# Nanobody mutations against a DUF4176 domain-containing protein

Target, a DUF4176 domain-containing protein from Eubacteriales: MKKYLPLGSIVLLKNGTKRVMIYGRKQLQMGTDKEWDYIACLYPEGNISEEYMYLFNHDQIDKVFFVGYQDEDEKNFLEKYLLVSKDNNTPDPVSEFL

Starting nanobody, numbered sequentially along the chain: QVQLVETGGGLVQTGGSLRLSCKASGRTGSLSTMGWFRQAPGKERDFVAKIITRDSSTTYADSVKGRFTISRDNASNMVYLLMNNLKPEDTAVYYCAAINYMIVDSDDADNYQYWGQGTQVTVSS

In silico complex, binder last:
């Protein structure tokens, strides 16, 4: 069963030296058809430039330092869009909410 | 939009040396990792070496450790592969490759977004 930490979660990756903060899930790598469970930025620096963006899967997390904010909206988004499919043909959930 | 162009391939005798160069142009400021792969006839692309642009840390395939050196010139967006003590089994097309995200397992060619056209290295007996 696929699981996703909430946005804002702070983790350390296996073999990593700096913590990262998750800001995207089910992330397509631009210019490829590869999908990752997470995209993150350095913590506490934030998304200071594109070269500090991290792509990884849940099994590459060593430690969870903070579980991000969860409410009804986060749970509904998770169930409706993130847990639905394994491929990149899933509709863009942002365009459905605009 | 990153373009990679390799130079420096050629014919060399066993025990010889070559230096490959890779010029990156375009939006190169977002690149996190640059590396070299090679493909012998009838084989898949094999990892050779990579360099992390942020801290210049390097990783090598076991088959080339101690013989090959990857390096980067920050000012010119050039990446080099110095190949010493070449062997016939080093004969391959060598490809420069790059990615713009930090990816923990970046020995996998499938994770690289940008590729050069390749340069032939032939090591004669």
């Amino acid at each position: 069963m696929k699981k996703y930490l909430p946005l804002g979660s702070i983790v350390l990756l296996k073999n990593g030296t700096k913590r990262v903060m998750i800001y995207g899930r089910k992330q397509l790598q631009m210019g490829t058809d590869k999908e990752w469970d997470y995209i993150a930025c350095l913590y506490p620096e934030g998304n200071i430039s594109e070269e500090y963006m991290y792509l990884f899967n849940h099994d590459q997390i060593d430690k969870v330092f903070f579980v991000g904010y969860q409410d009804e909206d986060e749970k509904n988004f998770l169930e409706k869009y993130l847990l639905v499919s394994k491929d990149n043909n899933t509709p863009d959930p942002v365009s459905e909410f605009l | 939009q990153v373009q990679l162009v390799e130079t420096g391939g050629g014919l060399v005798q066993t025990g010889g040396s070559l230096r490959l160069s890779c010029k990156a142009s375009g939006r190169t400021g977002s690149l996190s990792t640059m590396g070299w792969f090679r493909q012998a006839p009838g084989k898949e692309r094999d990892f050779v070496a990579k360099i992390i642009t942020r801290d210049s840390s390097t990783t090598y395939a076991d088959s080339v450790k101690g013989r090959f050196t990857i390096s980067r010139d920050n000012a010119s967006n050039m990446v080099y592969l110095l190949m010493n003590n070449l062997k016939p089994e080093d004969t391959a097309v060598y490809y420069c490759a790059a990615i713009n995200y930090m990816i923990v397992d970046s020995d996998d060619a499938d994770n690289y977004q940008y590729w050069g056209q390749g340069t032939q290295v032939t090591v004669s007996s």

All complexes were modelled, and every binding outcome is a prediction rather than a measurement.

## Step 1: Y101->V

One would expect the Y101->V variant to bind more weakly than the starting baseline. The mutation replaced a large aromatic side chain in CDR3 with a small branched one. Neither design could be placed reliably on the target, so no particular contact explained the loss.

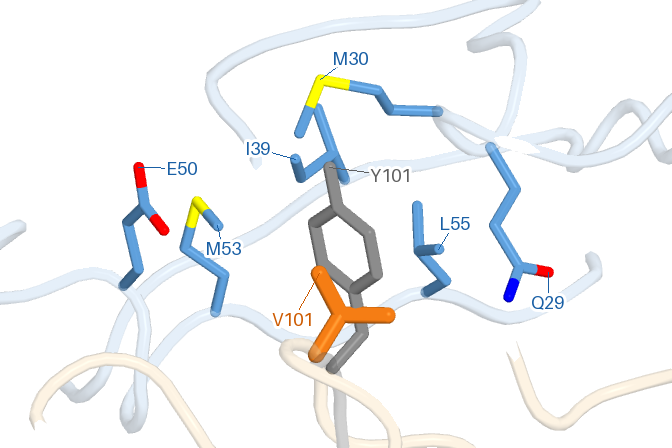
Y101->V near target Q29, M30, I39, M53 and L55, with the old side chain gray, the new one orange and target residues blue. The close-ups each come from a single predicted structure, whose polar contacts are dashed; the description keeps to bonds found in a majority of the models.

## Step 2: S32->T

The modelled interface after S32->T was plausibly about as stable as before. This CDR1 mutation kept a hydroxyl and added a methyl group. The binding position was uncertain with either residue, and the baseline stayed unchanged.

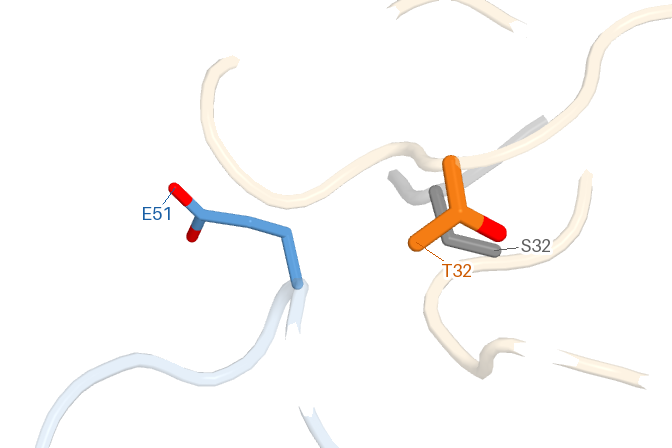
S32->T near target E51.

## Step 3: I103->N

I103->N was predicted to make the nanobody bind worse. A polar amide replaced a hydrophobic CDR3 side chain, possibly removing useful nonpolar surface, but neither model was settled enough to show where.

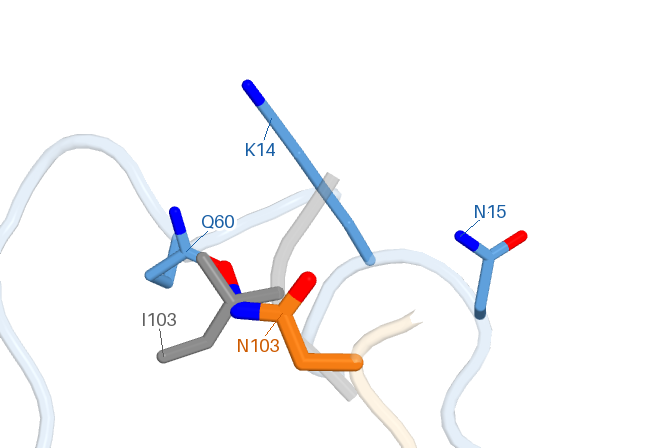
I103->N with target K14, N15 and Q60, the old binder laid onto the new pose.

## Step 4: D108->F

When introduced into CDR3, D108->F had little effect on predicted binding. Trading a negative charge for an aromatic ring left the nanobody's placement unresolved, and the mutation was not kept.

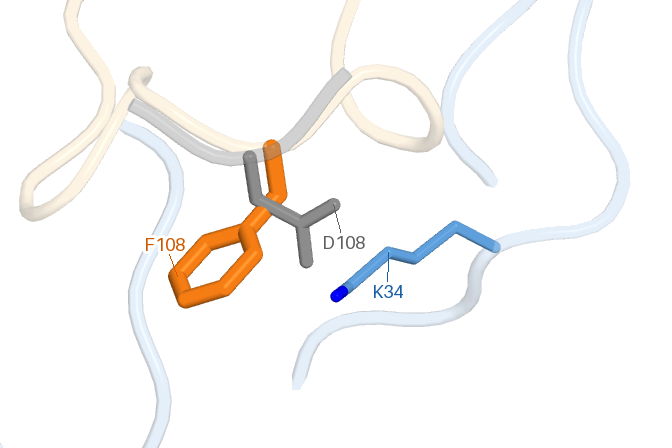
D108->F near target K34.

## Step 5: Q113->A

With Q113->A in place, the nanobody was predicted to outbind the baseline. It now took up a credible position, with A113 in CDR3 resting against target G31. A methyl group may have fitted against this glycine-containing loop more easily than a long, polar glutamine. The variant became the baseline.

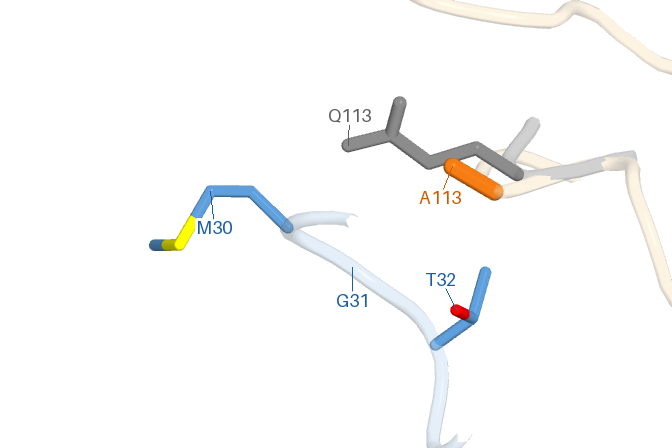
Q113->A near target M30, G31 and T32.

## Step 6: Y101->L

One would expect the Y101->L variant to bind far more weakly than the baseline. Binder Y101 had lain against target Q29, M30, I39, M53 and L55, a largely hydrophobic patch. With leucine, the complex was no longer well defined. Since valine had also fared worse, hydrophobicity alone seemed insufficient, and the patch probably favored tyrosine's broad, flat ring.

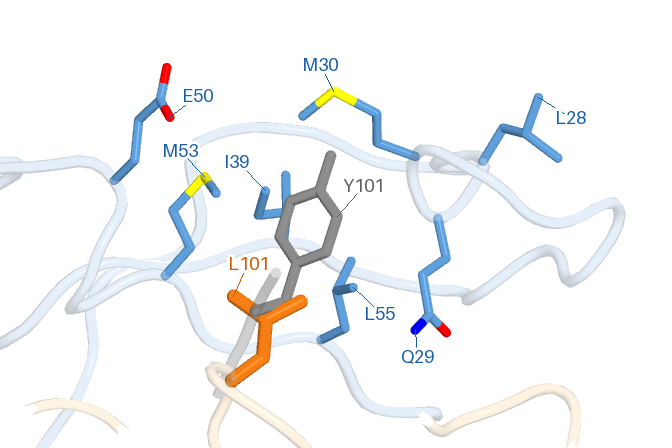
Y101->L among target Q29, M30, I39, M53 and L55.

## Step 7: Y112->V

The modelled interface after Y112->V was plausibly about as stable as before. Both residues at this CDR3 position only grazed target T32, suggesting that the ring contributed little there. The neighboring contact between binder A113 and target G31 disappeared without an evident cost. The baseline was retained.

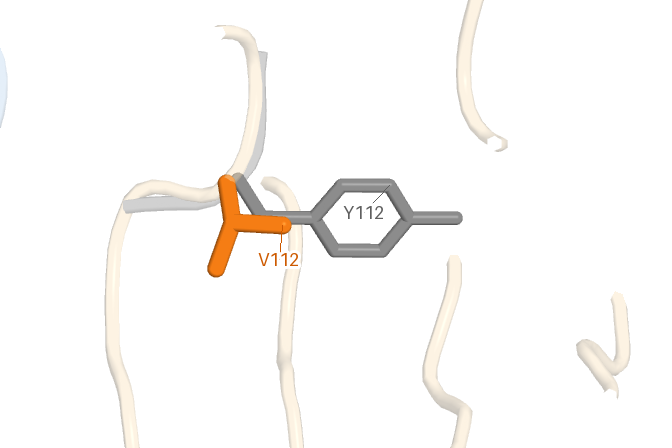
Y112->V, with no target residue close enough to be drawn.

## Step 8: Y101->P

Y101->P was predicted to make the nanobody bind much worse. The ring that had covered the patch around target M30, I39 and M53 was gone, and the placement became unreliable. Proline also restricts the backbone and lacks an amide hydrogen, which may have compounded the loss of aromatic surface.

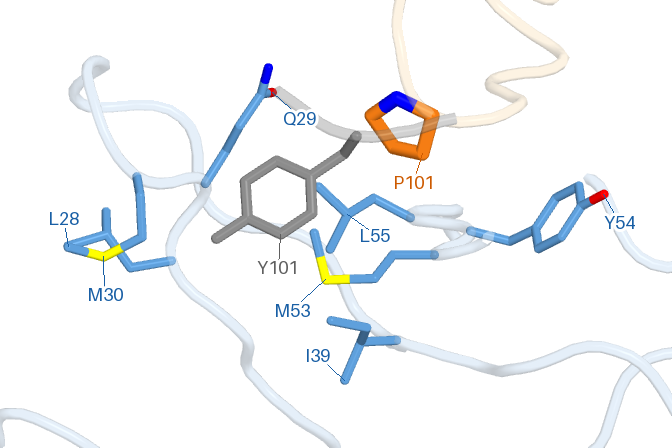
Y101->P near target Q29, M30, I39, M53 and L55.

## Step 9: N100->W, V104->M and D110->Q

Introduced together into CDR3, N100->W, V104->M and D110->Q severely impaired predicted binding. Binder N100 had formed a hydrogen bond to the backbone of target M30. V104 had only brushed target L13, K14, L55 and Q60, and D110 had lightly met target T32 and K34.

The variant had no dependable binding position. A bulky tryptophan could plausibly have disrupted the asparagine's hydrogen bond, but the three effects could not be separated.

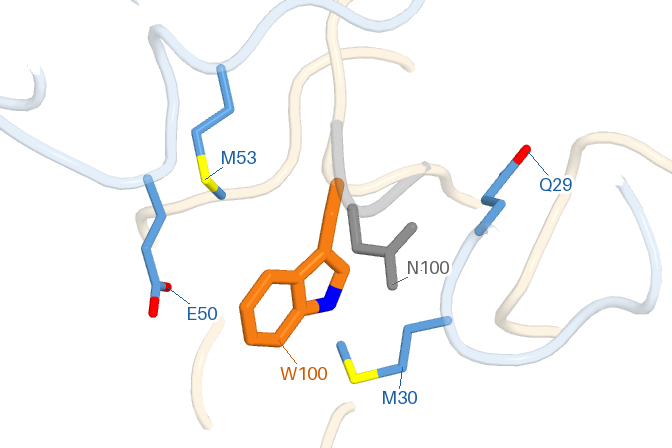
N100->W near target Q29, M30, E50 and M53.

## Step 10: I103->V

With I103->V in place, the nanobody was predicted to underperform the baseline. Binder I103 had nestled against target W36 and L55, whereas the valine variant could not be positioned with confidence. Valine keeps the branching but is one carbon shorter, so it may have underfilled this hydrophobic site.

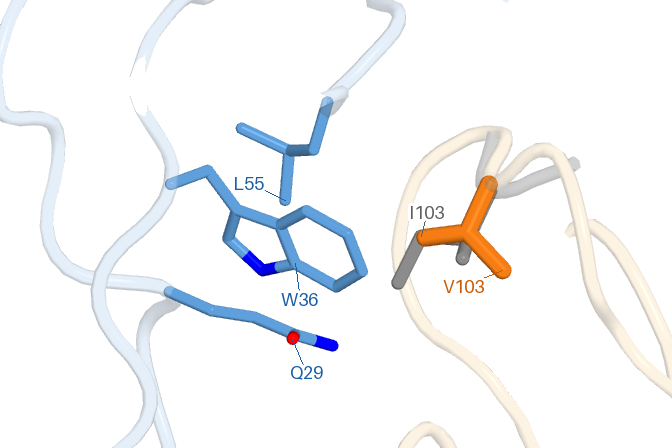
I103->V near target Q29, W36 and L55.

## Step 11: I103->L

One would expect the I103->L variant to bind far more weakly than the baseline. Leucine matches isoleucine in size but branches farther from the backbone, and the well-defined complex was lost. Together with the valine result, this suggested that the site beside target W36 and L55 selected for shape as well as volume.

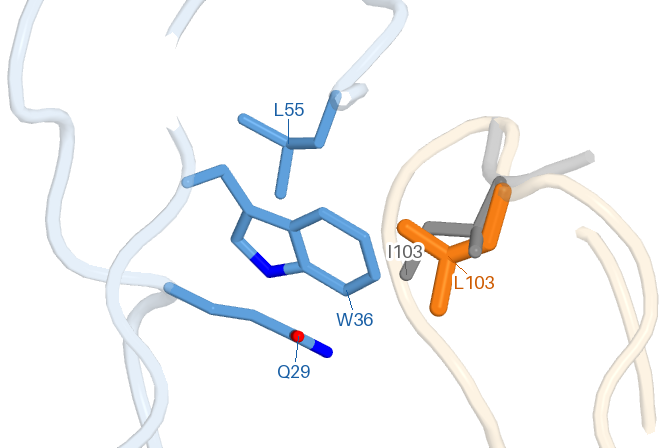
I103->L near target Q29, W36 and L55.

## Step 12: Y112->I

The modelled interface after Y112->I was plausibly less stable. Isoleucine, like tyrosine, made only glancing contact with target T32, and binder A113 lost its contact with target G31. Valine had produced the same changes without a penalty, so the contacts did not explain this outcome.

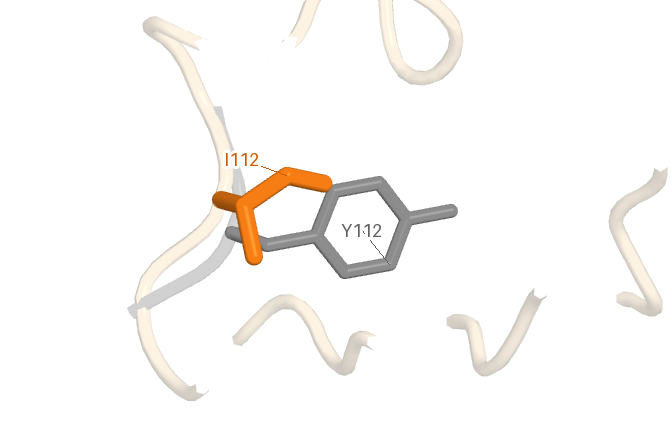
Y112->I, with no target residue near enough to be shown.

## Step 13: G29->P

G29->P was predicted to make the nanobody bind about the same. Both glycine and proline at this CDR1 position just skimmed target E50. Elsewhere, binder N100 lost its hydrogen bond to the backbone of target M30, though no net cost emerged. The mutation was not carried forward.

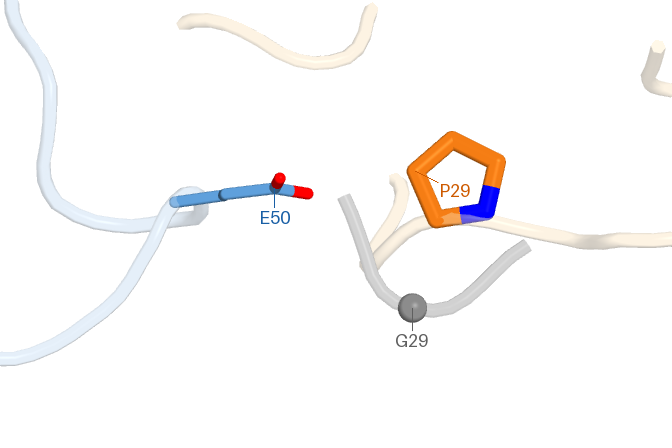
G29->P near target E50.

## Step 14: S32->T

When introduced into the baseline carrying A113, S32->T improved predicted binding. Binder S32 had scarcely reached target E51, while threonine sat firmly against it, presumably helped by its extra methyl group. The same mutation had been neutral in step 2, so its benefit may have depended on an already settled binding position. This variant became the baseline.

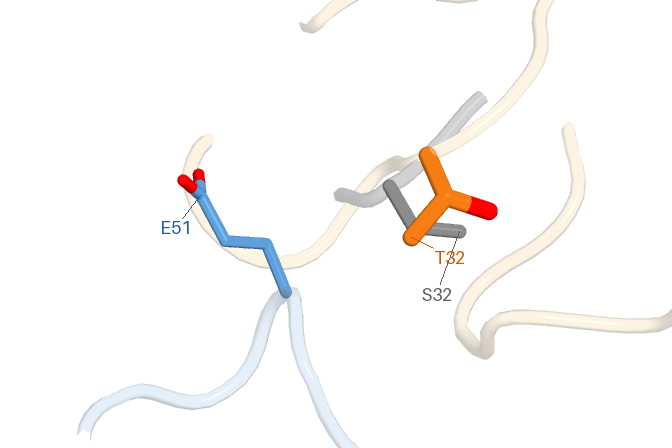
S32->T beside target E51.

## Step 15: I99->H

With I99->H in place, the nanobody was predicted to underperform the baseline by a wide margin. Either residue at this CDR3 position made only slight contact with target Q29. However, the adjacent binder N100 lost its hydrogen bonds to both target Q29 and the M30 backbone. Isoleucine may have supported the loop shape that presented N100, a role the more polar histidine ring could not fill.

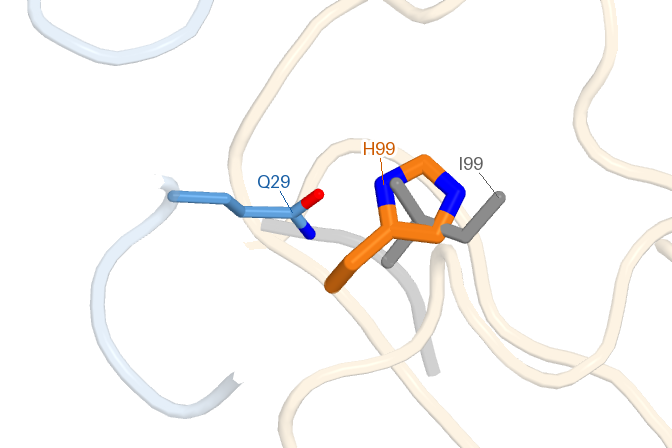
I99->H near target Q29.

## Step 16: S56->D, S106->D and A109->P

One would expect the variant with S56->D, S106->D and A109->P to bind about as tightly as the baseline. Position 56 lay in CDR2 and the others in CDR3, and none made persistent contact with the target before or after. The added negative charges and proline seemed tolerated as a set, but were not adopted at this step.

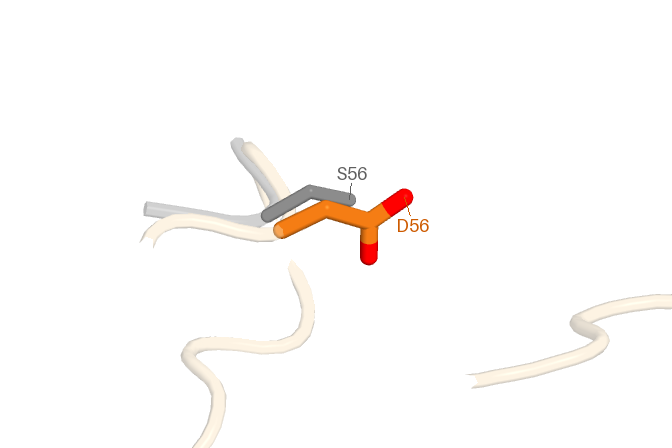
S56->D, with no target residue close enough to be drawn.

## Step 17: I103->T

The modelled interface after I103->T was plausibly far less stable. Isoleucine's fit against target W36 and L55 gave way to an uncertain placement. Threonine keeps the branching but is shorter and carries a hydroxyl, probably a poor match for these nonpolar partners. Asparagine, valine, leucine and threonine had now all fallen short of isoleucine.

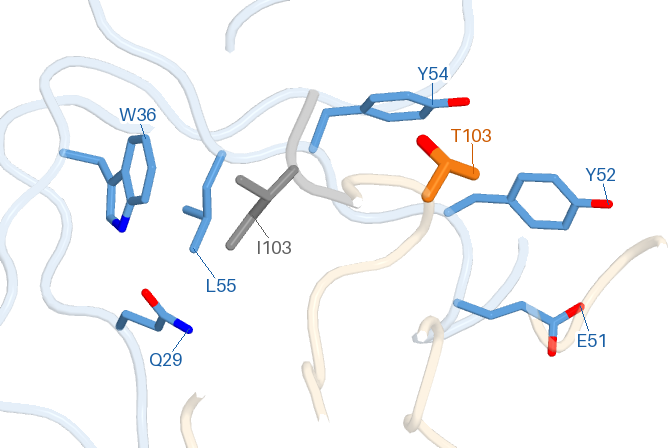
I103->T near target Q29, W36, Y54 and L55, with the variant laid onto the earlier design's pose.

## Step 18: S106->D, D107->E and A109->P

Together, S106->D, D107->E and A109->P were predicted to make the nanobody bind better. None of these CDR3 positions held a lasting target contact in either design, but binder Y101 regained the contact with target M30 seen in an earlier baseline.

The effect was probably indirect, perhaps through loop shape, which proline can constrain. This set differed from step 16 both by including D107->E and by omitting S56->D, so no single mutation could be credited. All three entered the baseline.

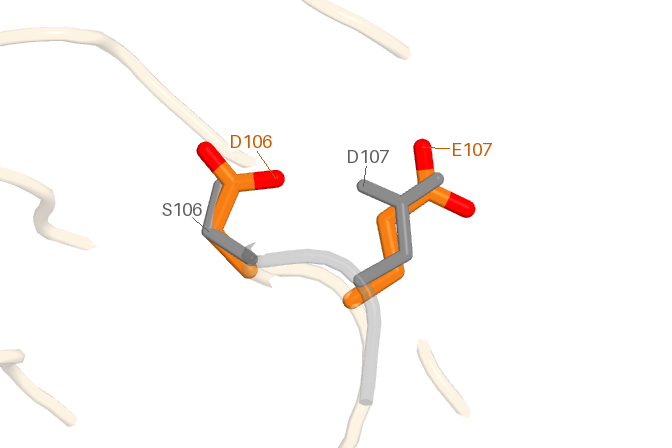
S106->D and D107->E, with no target residue close enough to be drawn.

## Step 19: G29->L, Y101->F and Y112->G

Introduced together, G29->L, Y101->F and Y112->G greatly impaired predicted binding. Binder G29 had grazed target E51 and Y112 had grazed target T32, while Y101 had covered target Q29, M30, I39, M53 and L55. The variant could not be placed reliably.

Removing tyrosine's hydroxyl, adding bulk in CDR1 or loosening CDR3 with glycine could each have contributed. Whether phenylalanine alone could serve at position 101 remained open.

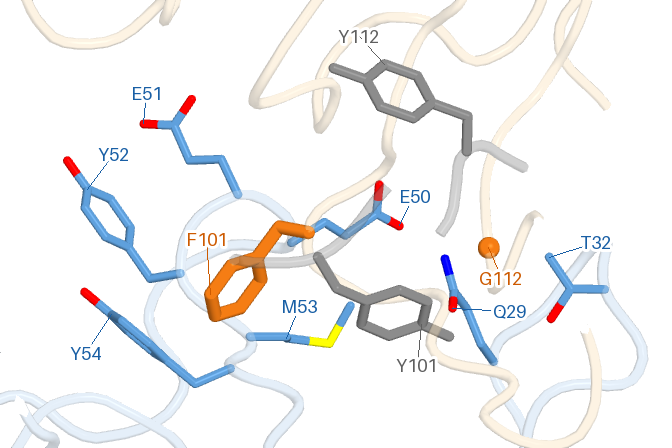
Y101->F and Y112->G near target Q29, T32, E50 and M53, with the variant laid onto the earlier design's pose.

## The best design and what the target favored

The best design came from step 18 and carried S32->T, S106->D, D107->E, A109->P and Q113->A. It was predicted to bind far better than the starting nanobody, with moderate confidence in the modelled interface.

Final sequence: QVQLVETGGGLVQTGGSLRLSCKASGRTGSLTTMGWFRQAPGKERDFVAKIITRDSSTTYADSVKGRFTISRDNASNMVYLLMNNLKPEDTAVYYCAAINYMIVDDEDPDNYAYWGQGTQVTVSS

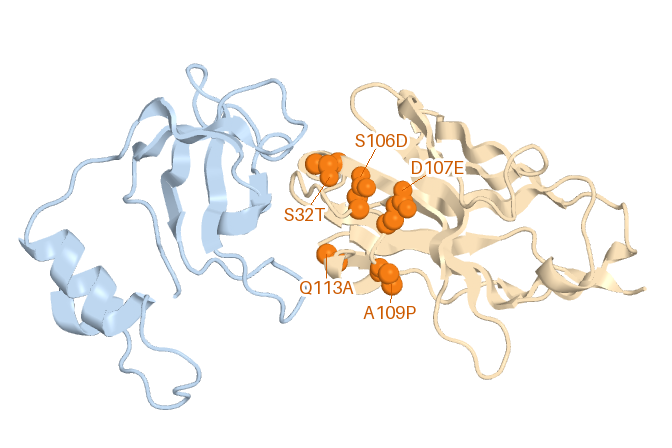
The final complex, with the target pale blue, the binder pale orange and side chains that differ from the start as orange spheres.

CDR3 carried most of the modelled interface. The predictions favored tyrosine at binder position 101, spread across target Q29, M30, I39, M53 and L55, and isoleucine at 103, fitted against target W36 and L55. Between them, binder M102 formed backbone-to-backbone hydrogen bonds with target M53 and L55 and leaned on target Y54.

Polar residues flanked this core. Binder N100 hydrogen-bonded to target Q29 and the M30 backbone. Binder N111 made a backbone hydrogen bond to target Q29, hydrogen-bonded to K34 and lay against K34 and W36. In CDR2, binder R54 formed a salt bridge with target E51 and both hydrogen-bonded to and rested on target Y52, while S30 in CDR1 met target E50. S30, R54, M102 and N111 were never varied, so their importance was inferred from contacts alone.

Around the core, the predictions favored threonine at binder position 32 against target E51, a small alanine at 113, and D106, E107 and P109 as a set. They argued against aliphatic replacements for Y101, against shorter, polar or differently branched replacements for I103, and against histidine in place of I99, next to the hydrogen-bonding N100.